Researcher: The target is acyl carrier protein: MTTTPSQGGSQTAPTAQTAQGSPRELLETTLREIVPDASLDGVSGDADLRETFELDSLDFVELVERLGKRAGFRIEDDDADQLRTINTATAFLSRGMRRTG

The starting nanobody, numbered sequentially, is: EVQLVESGGGLVQPGGSLTLSCAASGSIFSILVIAWYRQAPGKKRELVAGIGPGGGTLYMDSVKGRFTISRDNAKNSVYLQMNSLRAEDTAVYYCAALRRPGTGRLLYWGQGTLVTVSS

Predicted complex (target, then binder):
């Protein structure tokens, strides 16, 4: 017997599911594209992300764009306030990722 | 290298409209995050609106519903449609572009265009 049909074999390679893993991992990976030293370890879930990582307004525009691309859905201007903290951002991303699959 | 050329500024009465344009040179326009900033006398430069390569937008609260940012990748251009202008919108408006090669951060600015909203 080969390893083929266990589903694990064909899905062990990096995939869109890996890029769309936990919302927290997606957030941290995207933050590191903007702030290379970024880590969510030790950051309060209620801490303001812009203040914590010293993001200026243009960095935040970039973050929103990159988050939407990685999560697979567009983040609208009216929803950007939900990206204020880890807690609100992960909840928002989780909801958006469910709608797209 | 990216060069940004702004146009469309001028004098307008309150309640009026203007369209600002920002033309970008170079083949990398489609990957740039582009934004309009403004700076009034004695104040810090502030983001007005931004637009990402995929078309996602962000606006400062005071311009929502009045200003619209758009991009046309075929023309390497970004536009700011400004409606219902108010005196507090008087400022020099700057186009800015962000490119992030690897972990770097390259920020380019235009020379600015003056918008005056006055009776």
């Amino acid at each position: 017997m080969t390893t083929t049909p266990s589903q694990g074999g064909s899905q062990t390679a990096p995939t869109a599911q890996t890029a769309q893993g936990s919302p927290r991992e997606l957030l941290e990976t995207t933050l590191r594209e903007i702030v290379p030293d970024a880590s969510l370890d030790g950051v309060s879930g209620d801490a303001d992300l812009r203040e914590t990582f010293e993001l200026d307004s243009l960095d935040f525009v970039e973050l929103v764009e990159r988050l939407g691309k990685r999560a697979g859905f567009r983040i609208e201007d009216d929803d950007a306030d939900q990206l204020r903290t880890i807690n609100t951002a992960t909840a928002f991303l989780s909801r958006g990722m469910r709608r797209t699959g | 290298e990216v060069q940004l050329v702004e146009s469309g500024g001028g004098l307008v009465q309150p309640g009026g409209s203007l369209t600002l344009s920002c033309a970008a040179s170079g083949s990398i326009f489609s990957i740039l995050v582009i934004a309009w900033y403004r700076q009034a006398p004695g104040k810090k430069r502030e983001l007005v609106a931004g637009i990402g390569p995929g078309g996602g937008t962000l606006y400062m609260d005071s311009v929502k519903g009045r200003f619209t940012i758009s991009r046309d990748n075929a023309k390497n251009s970004v536009y700011l449609q400004m409606n219902s202008l108010r005196a507090e919108d008087t400022a020099v408006y700057y186009c800015a572009a962000l490119r992030r090669p690897g972990t770097g951060r390259l920020l380019y600015w235009g020379q600015g265009t003056l918008v005056t909203v006055s009776s």

Modeller: All structures and outcomes here are computational estimates, and none has been measured.

Researcher: The first variant combines L98→N, R105→Y and L107→V. Binder L98 rests against target L58 and E62, R105 forms salt bridges with target D56 and D59, and L107 grazes target L58. How does recognition change?

Modeller: Predicted recognition worsens sharply, with no reliable pose. Lost packing and charge pairing could both contribute.

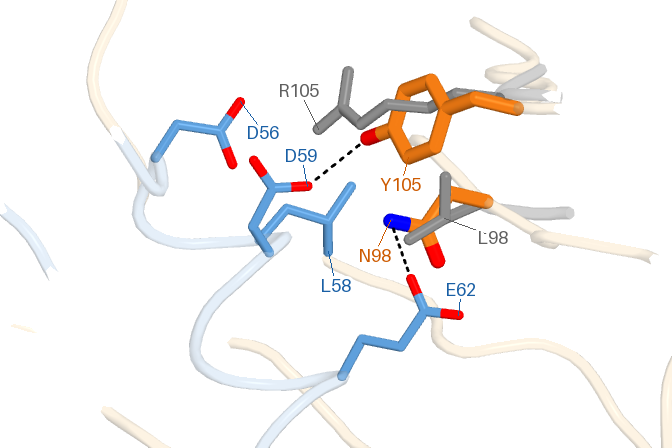
Binder R105→Y and L98→N, old side chains gray and new ones orange, with target D56, L58, D59 and E62 in blue. In every panel, a dashed line is a polar contact in that particular model; the text goes by what most predictions agree on, which may be fewer bonds.

Researcher: Binder G54 and G56 make backbone hydrogen bonds to target E65. Is G54→R with G56→D beneficial, detrimental or neutral?

Modeller: Detrimental in the prediction, and the binder's placement becomes uncertain. Aspartate may suit this acidic surface poorly, though neither mutation is isolated.

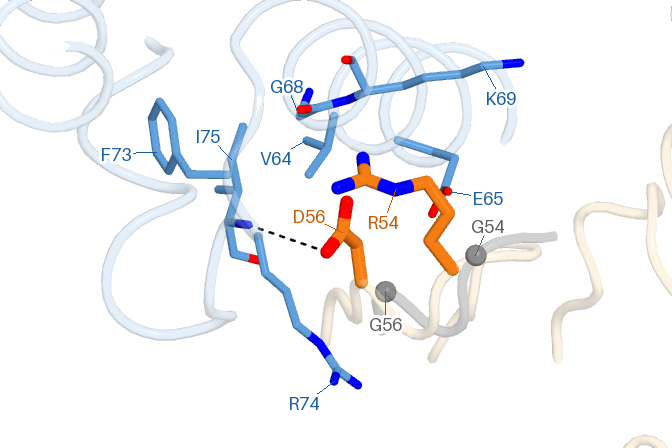
Binder G54→R and G56→D with target residues including V64, E65, R74 and I75.

Researcher: Would you expect L98→G alone, removing the side chain against target L58 and E62, to help engagement?

Modeller: No, it should hinder engagement severely. No convincing complex emerges, suggesting that the packing at this CDR3 position matters.

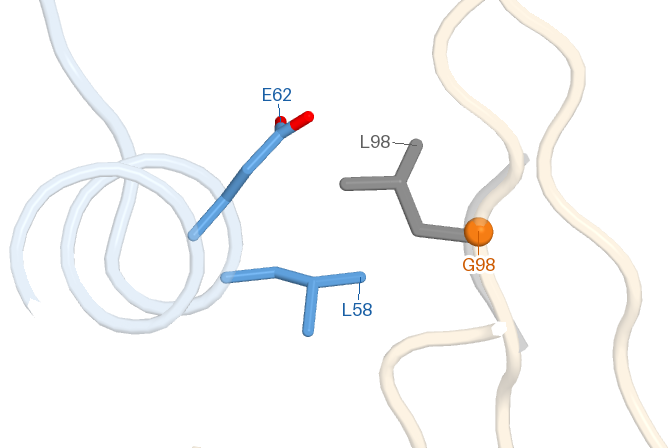
Binder L98→G, overlaid on the parent's pose, with target L58 and E62.

Researcher: Binder V33 lies against target V61 and E62, G50 skims target V61, and L98 meets target L58 and E62. Which way do V33→T, G50→N and L98→F move binding?

Modeller: Predicted binding moves steeply downward, without a dependable pose. Added polarity near target V61 or a bulky ring at binder position 98 might be responsible.

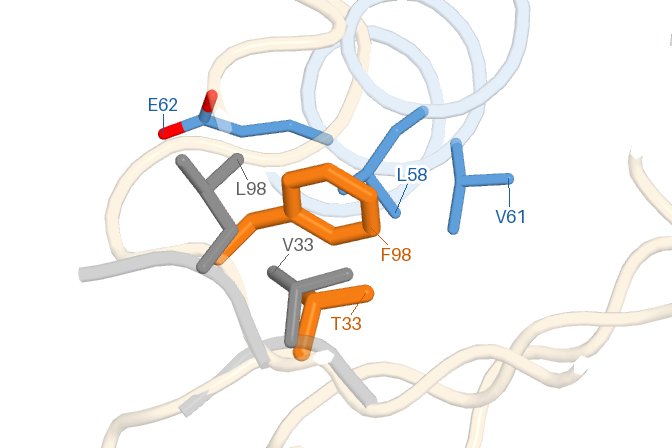
Binder V33→T and L98→F, overlaid on the parent's pose, with target L58, V61 and E62.

Researcher: Binder P53 leans on target E65, while R105 pairs with target D56 and D59. How do P53→Y and R105→D alter recognition?

Modeller: Modelled recognition becomes much worse, leaving no trustworthy contacts. Placing an acid beside two aspartates probably causes repulsion; the tyrosine's share is unknown.

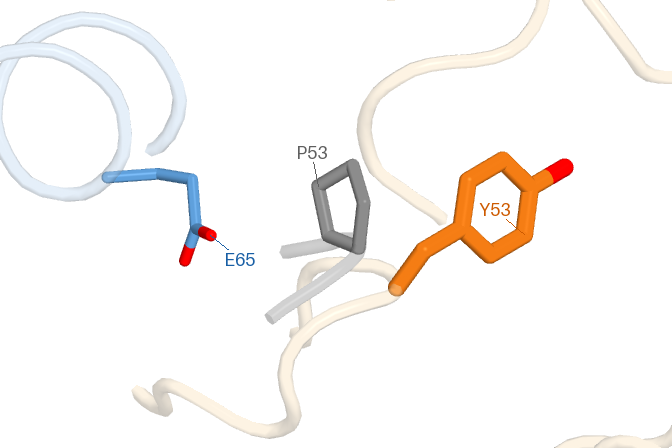
Binder P53→Y, overlaid on the parent's pose, with target E65.

Researcher: Binder G54 hydrogen-bonds through its backbone to target E65, which G55 just brushes. Which label fits G54→P with G55→A?

Modeller: Strongly detrimental, by prediction, with no settled pose. Proline lacks a backbone NH, and both mutations restrict flexibility, so CDR2 may lose its fit around target E65.

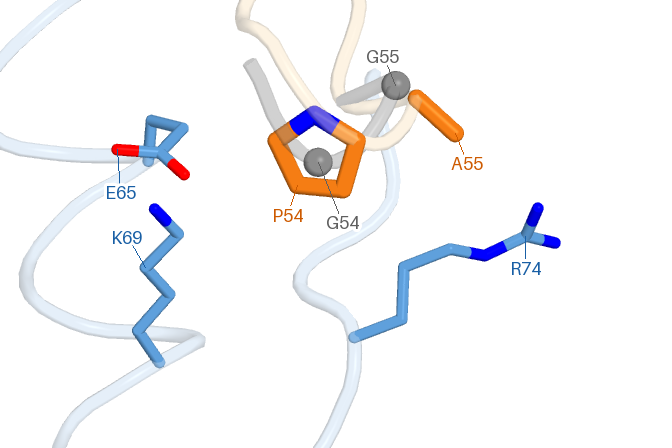
Binder G54→P and G55→A with target E65, K69 and R74.

Researcher: Binder G52 grazes target E65, and binder L58 covers target F60 and V61. Binder R100 bridges to target D59 and E62 and hydrogen-bonds to the target's I34 backbone. Should G52→N, L58→D and R100→Y help?

Modeller: No, they should greatly hinder engagement, and no credible pose remains. Plausible causes are the missing arginine charge and an acid facing a hydrophobic patch. The starting nanobody remains the parent sequence.

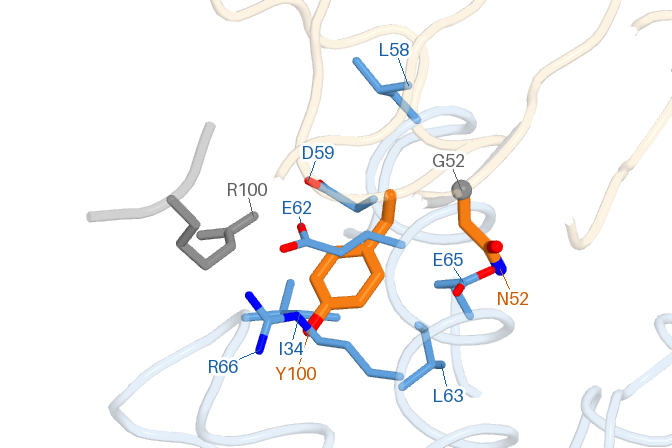
Binder R100→Y and G52→N, overlaid on the parent's pose, with target residues including I34, D59, E62 and E65.

Researcher: In CDR2, P53 sits against target E65 and T57 lightly touches target D77. In what direction do P53→R and T57→S move binding?

Modeller: Strongly upward in the prediction, making this the parent sequence. Binder R53 makes a backbone hydrogen bond to target E65, while binder S57 skims target E76 and D77. Packing is gained on target L58 and V64, although binder G56 and R100 lose hydrogen bonds. Replacing proline may free the backbone to bond, but the serine could contribute too.

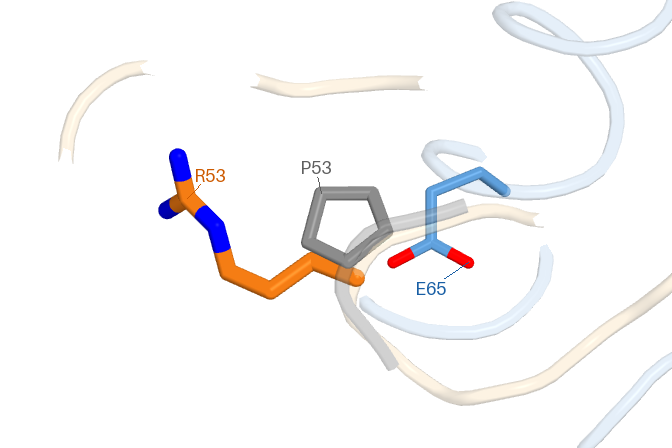
Binder P53→R with target E65.

Researcher: L32 in CDR1 has only glancing contact with target E62, E65 and R66. How does L32→G affect recognition?

Modeller: Computed recognition worsens. Glycine keeps only a faint touch on target E65, and binder L47 loses its packing against target L58. Leucine may support the loop's shape, though its sparse contacts explain little.

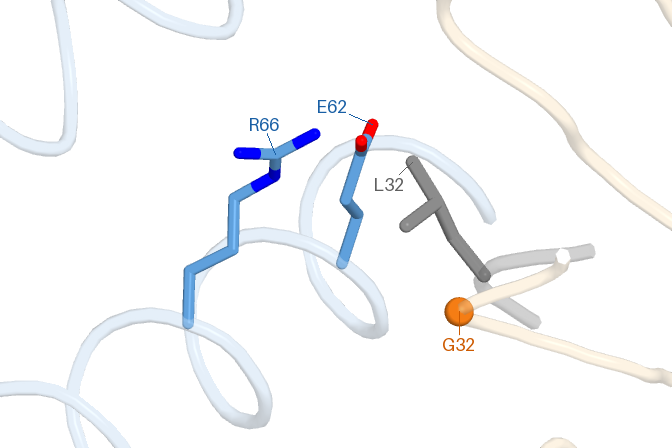
Binder L32→G with target E62 and R66.

Researcher: Binder Y59 rests on target D77 and bonds to it through the backbone. How would you label Y59→R?

Modeller: Neutral, as modelled, so it is not kept. Arginine retains those contacts and adds salt bridges to target D77 and D78, while binder L58 loses packing on target V64 and D77. The gains and losses may cancel.

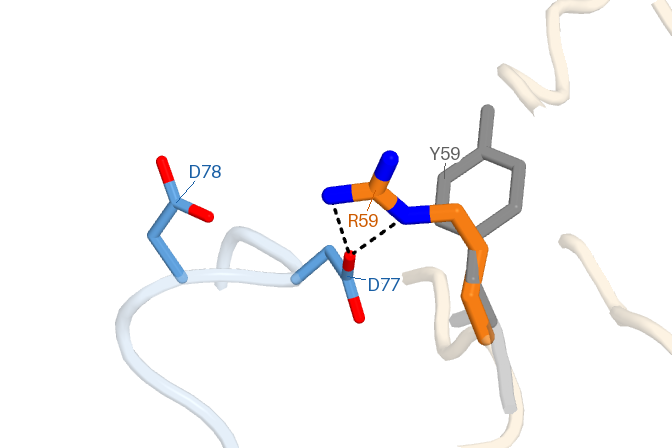
Binder Y59→R with target D77 and D78.

Researcher: Would R105→M, replacing the binder's partner for target D56 and D59, help engagement?

Modeller: No, it is expected to hinder engagement badly, and the pose is unresolved. Methionine is long but uncharged, which points to the positive charge as the important feature.

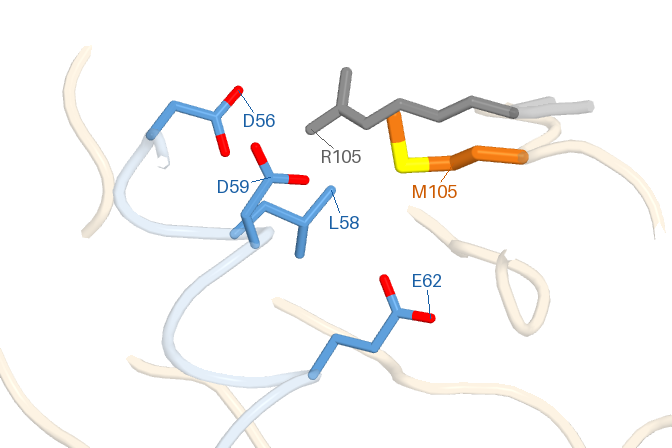
Binder R105→M, overlaid on the parent's pose, with target D56, L58, D59 and E62.

Researcher: Binder I51 scarcely reaches target V61, and the R53 backbone bonds to target E65. Where do I51→M and R53→Q take binding?

Modeller: Predicted binding stays put, as does the parent sequence. Both contacts persist, suggesting that binder position 53 works through its backbone and does not need a charge.

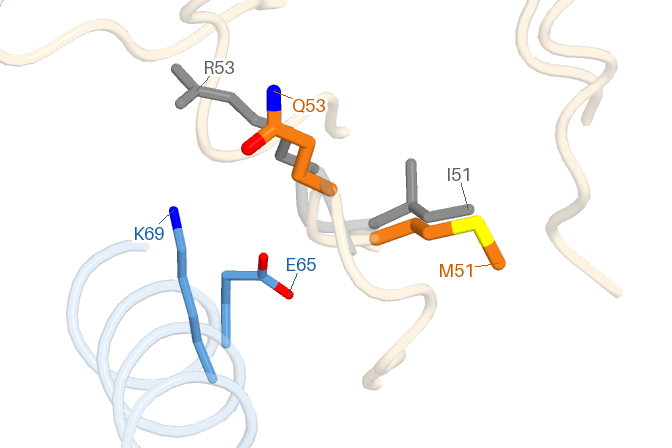
Binder R53→Q and I51→M with target E65 and K69.

Researcher: Binder G56 now only brushes target R74 and I75. What does G56→F do to recognition?

Modeller: Predicted recognition improves, and this becomes the parent sequence. Phenylalanine nestles against target F60, V61, V64, E76, D77 and A80, with a backbone hydrogen bond to E65. Binder S57 gains hydrogen bonds to target D77, although binder R53 loses its bond and binder L58 some packing. The ring probably fills a partly hydrophobic surface that glycine cannot cover.

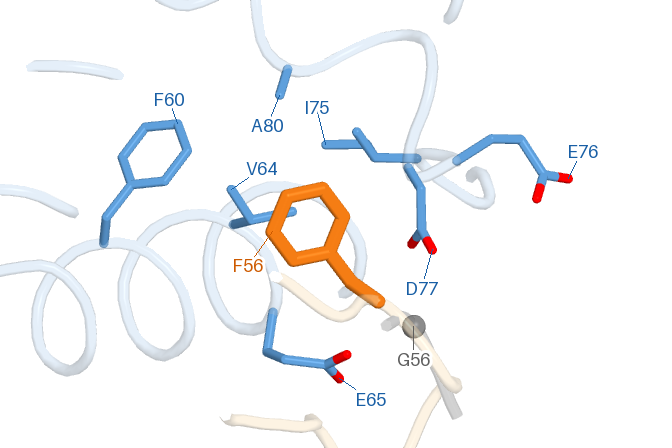
Binder G56→F with target residues including F60, V64, D77 and A80.

Researcher: Binder F29 has no persistent target contact, G54 makes backbone bonds to target E65 and R74, and L98 meets target E62. Which label suits F29→S, G54→L and L98→M together?

Modeller: Beneficial, by prediction, and all three enter the parent sequence. Binder S29 still makes no lasting contact, L54 keeps both bonds and adds packing on target E65, and M98 reaches target L58 as well as E62. Binder R53 regains its backbone bond. Better packing is a likely reason, but no single mutation can take the credit.

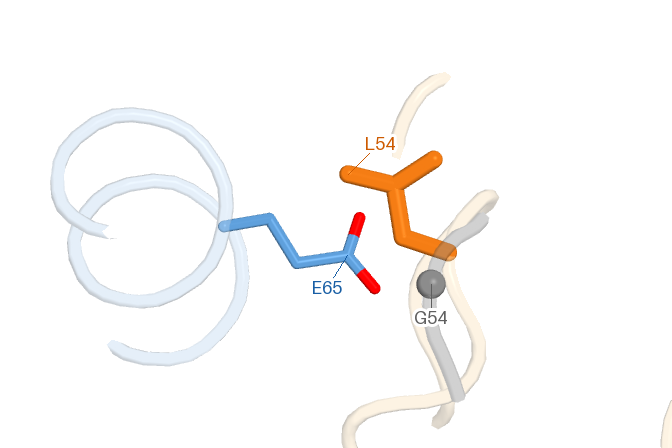
Binder G54→L with target E65.

Researcher: Binder R105 still pairs with target D56 and D59. Would you expect R105→K to help?

Modeller: No, modelled engagement seems unaffected, so arginine stays. Lysine preserves both salt bridges, supporting the idea that either positive side chain serves.

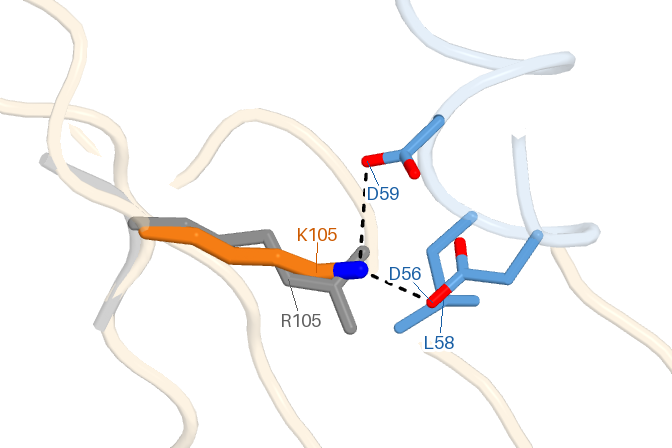
Binder R105→K with target D56, L58 and D59.

Researcher: Binder L32 rests on target E62, I51 grazes target V61, and M98 contacts target L58 and E62. Which way do L32→N, I51→Y and M98→F move binding?

Modeller: Far downward in the prediction. Binder N32 hydrogen-bonds to target E62, Y51 and F98 keep their predecessors' contacts, and V33 trades target E62 for target L58. These contacts do not explain so large a drop; crowding by the new rings is one possibility.

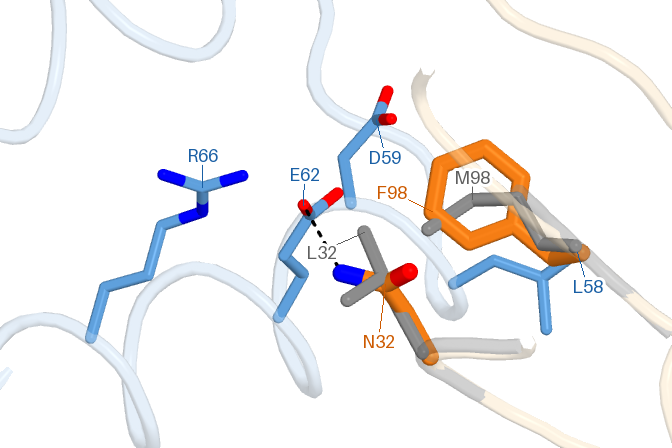
Binder M98→F and L32→N with target L58, D59, E62 and R66.

Researcher: Which design comes out best overall?

Modeller: The one carrying F29→S, P53→R, G54→L, G56→F, T57→S and L98→M, predicted to be far better than the start: EVQLVESGGGLVQPGGSLTLSCAASGSISSILVIAWYRQAPGKKRELVAGIGRLGFSLYMDSVKGRFTISRDNAKNSVYLQMNSLRAEDTAVYYCAAMRRPGTGRLLYWGQGTLVTVSS

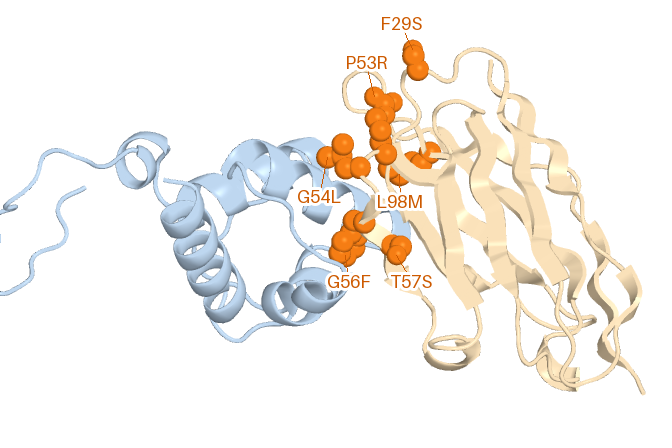
The final complex, target pale blue and binder pale orange, with side chains that differ from the start as orange spheres.

Researcher: What does this target want from a binder?

Modeller: The predictions favor positive charge in CDR3: arginine or lysine at 105 for target D56 and D59, and probably arginine at 100 for target D59 and E62. At binder position 98 they favor leucine or methionine against target L58 and E62.

In CDR2, they favor phenylalanine at 56 over target F60, V61 and V64, and a backbone from 53 to 56 that can hydrogen-bond to target E65. Binder S57 bonds to target D77, while binder V33 and L58 provide nonpolar cover for target V61.

They argue against removing the charge at binder position 105 or shrinking 32 or 98 to glycine. Proline at 53 or 54, acids at 56 or 58, and phenylalanine at 98 also look unfavorable in the binder, though that evidence comes only from combined mutations.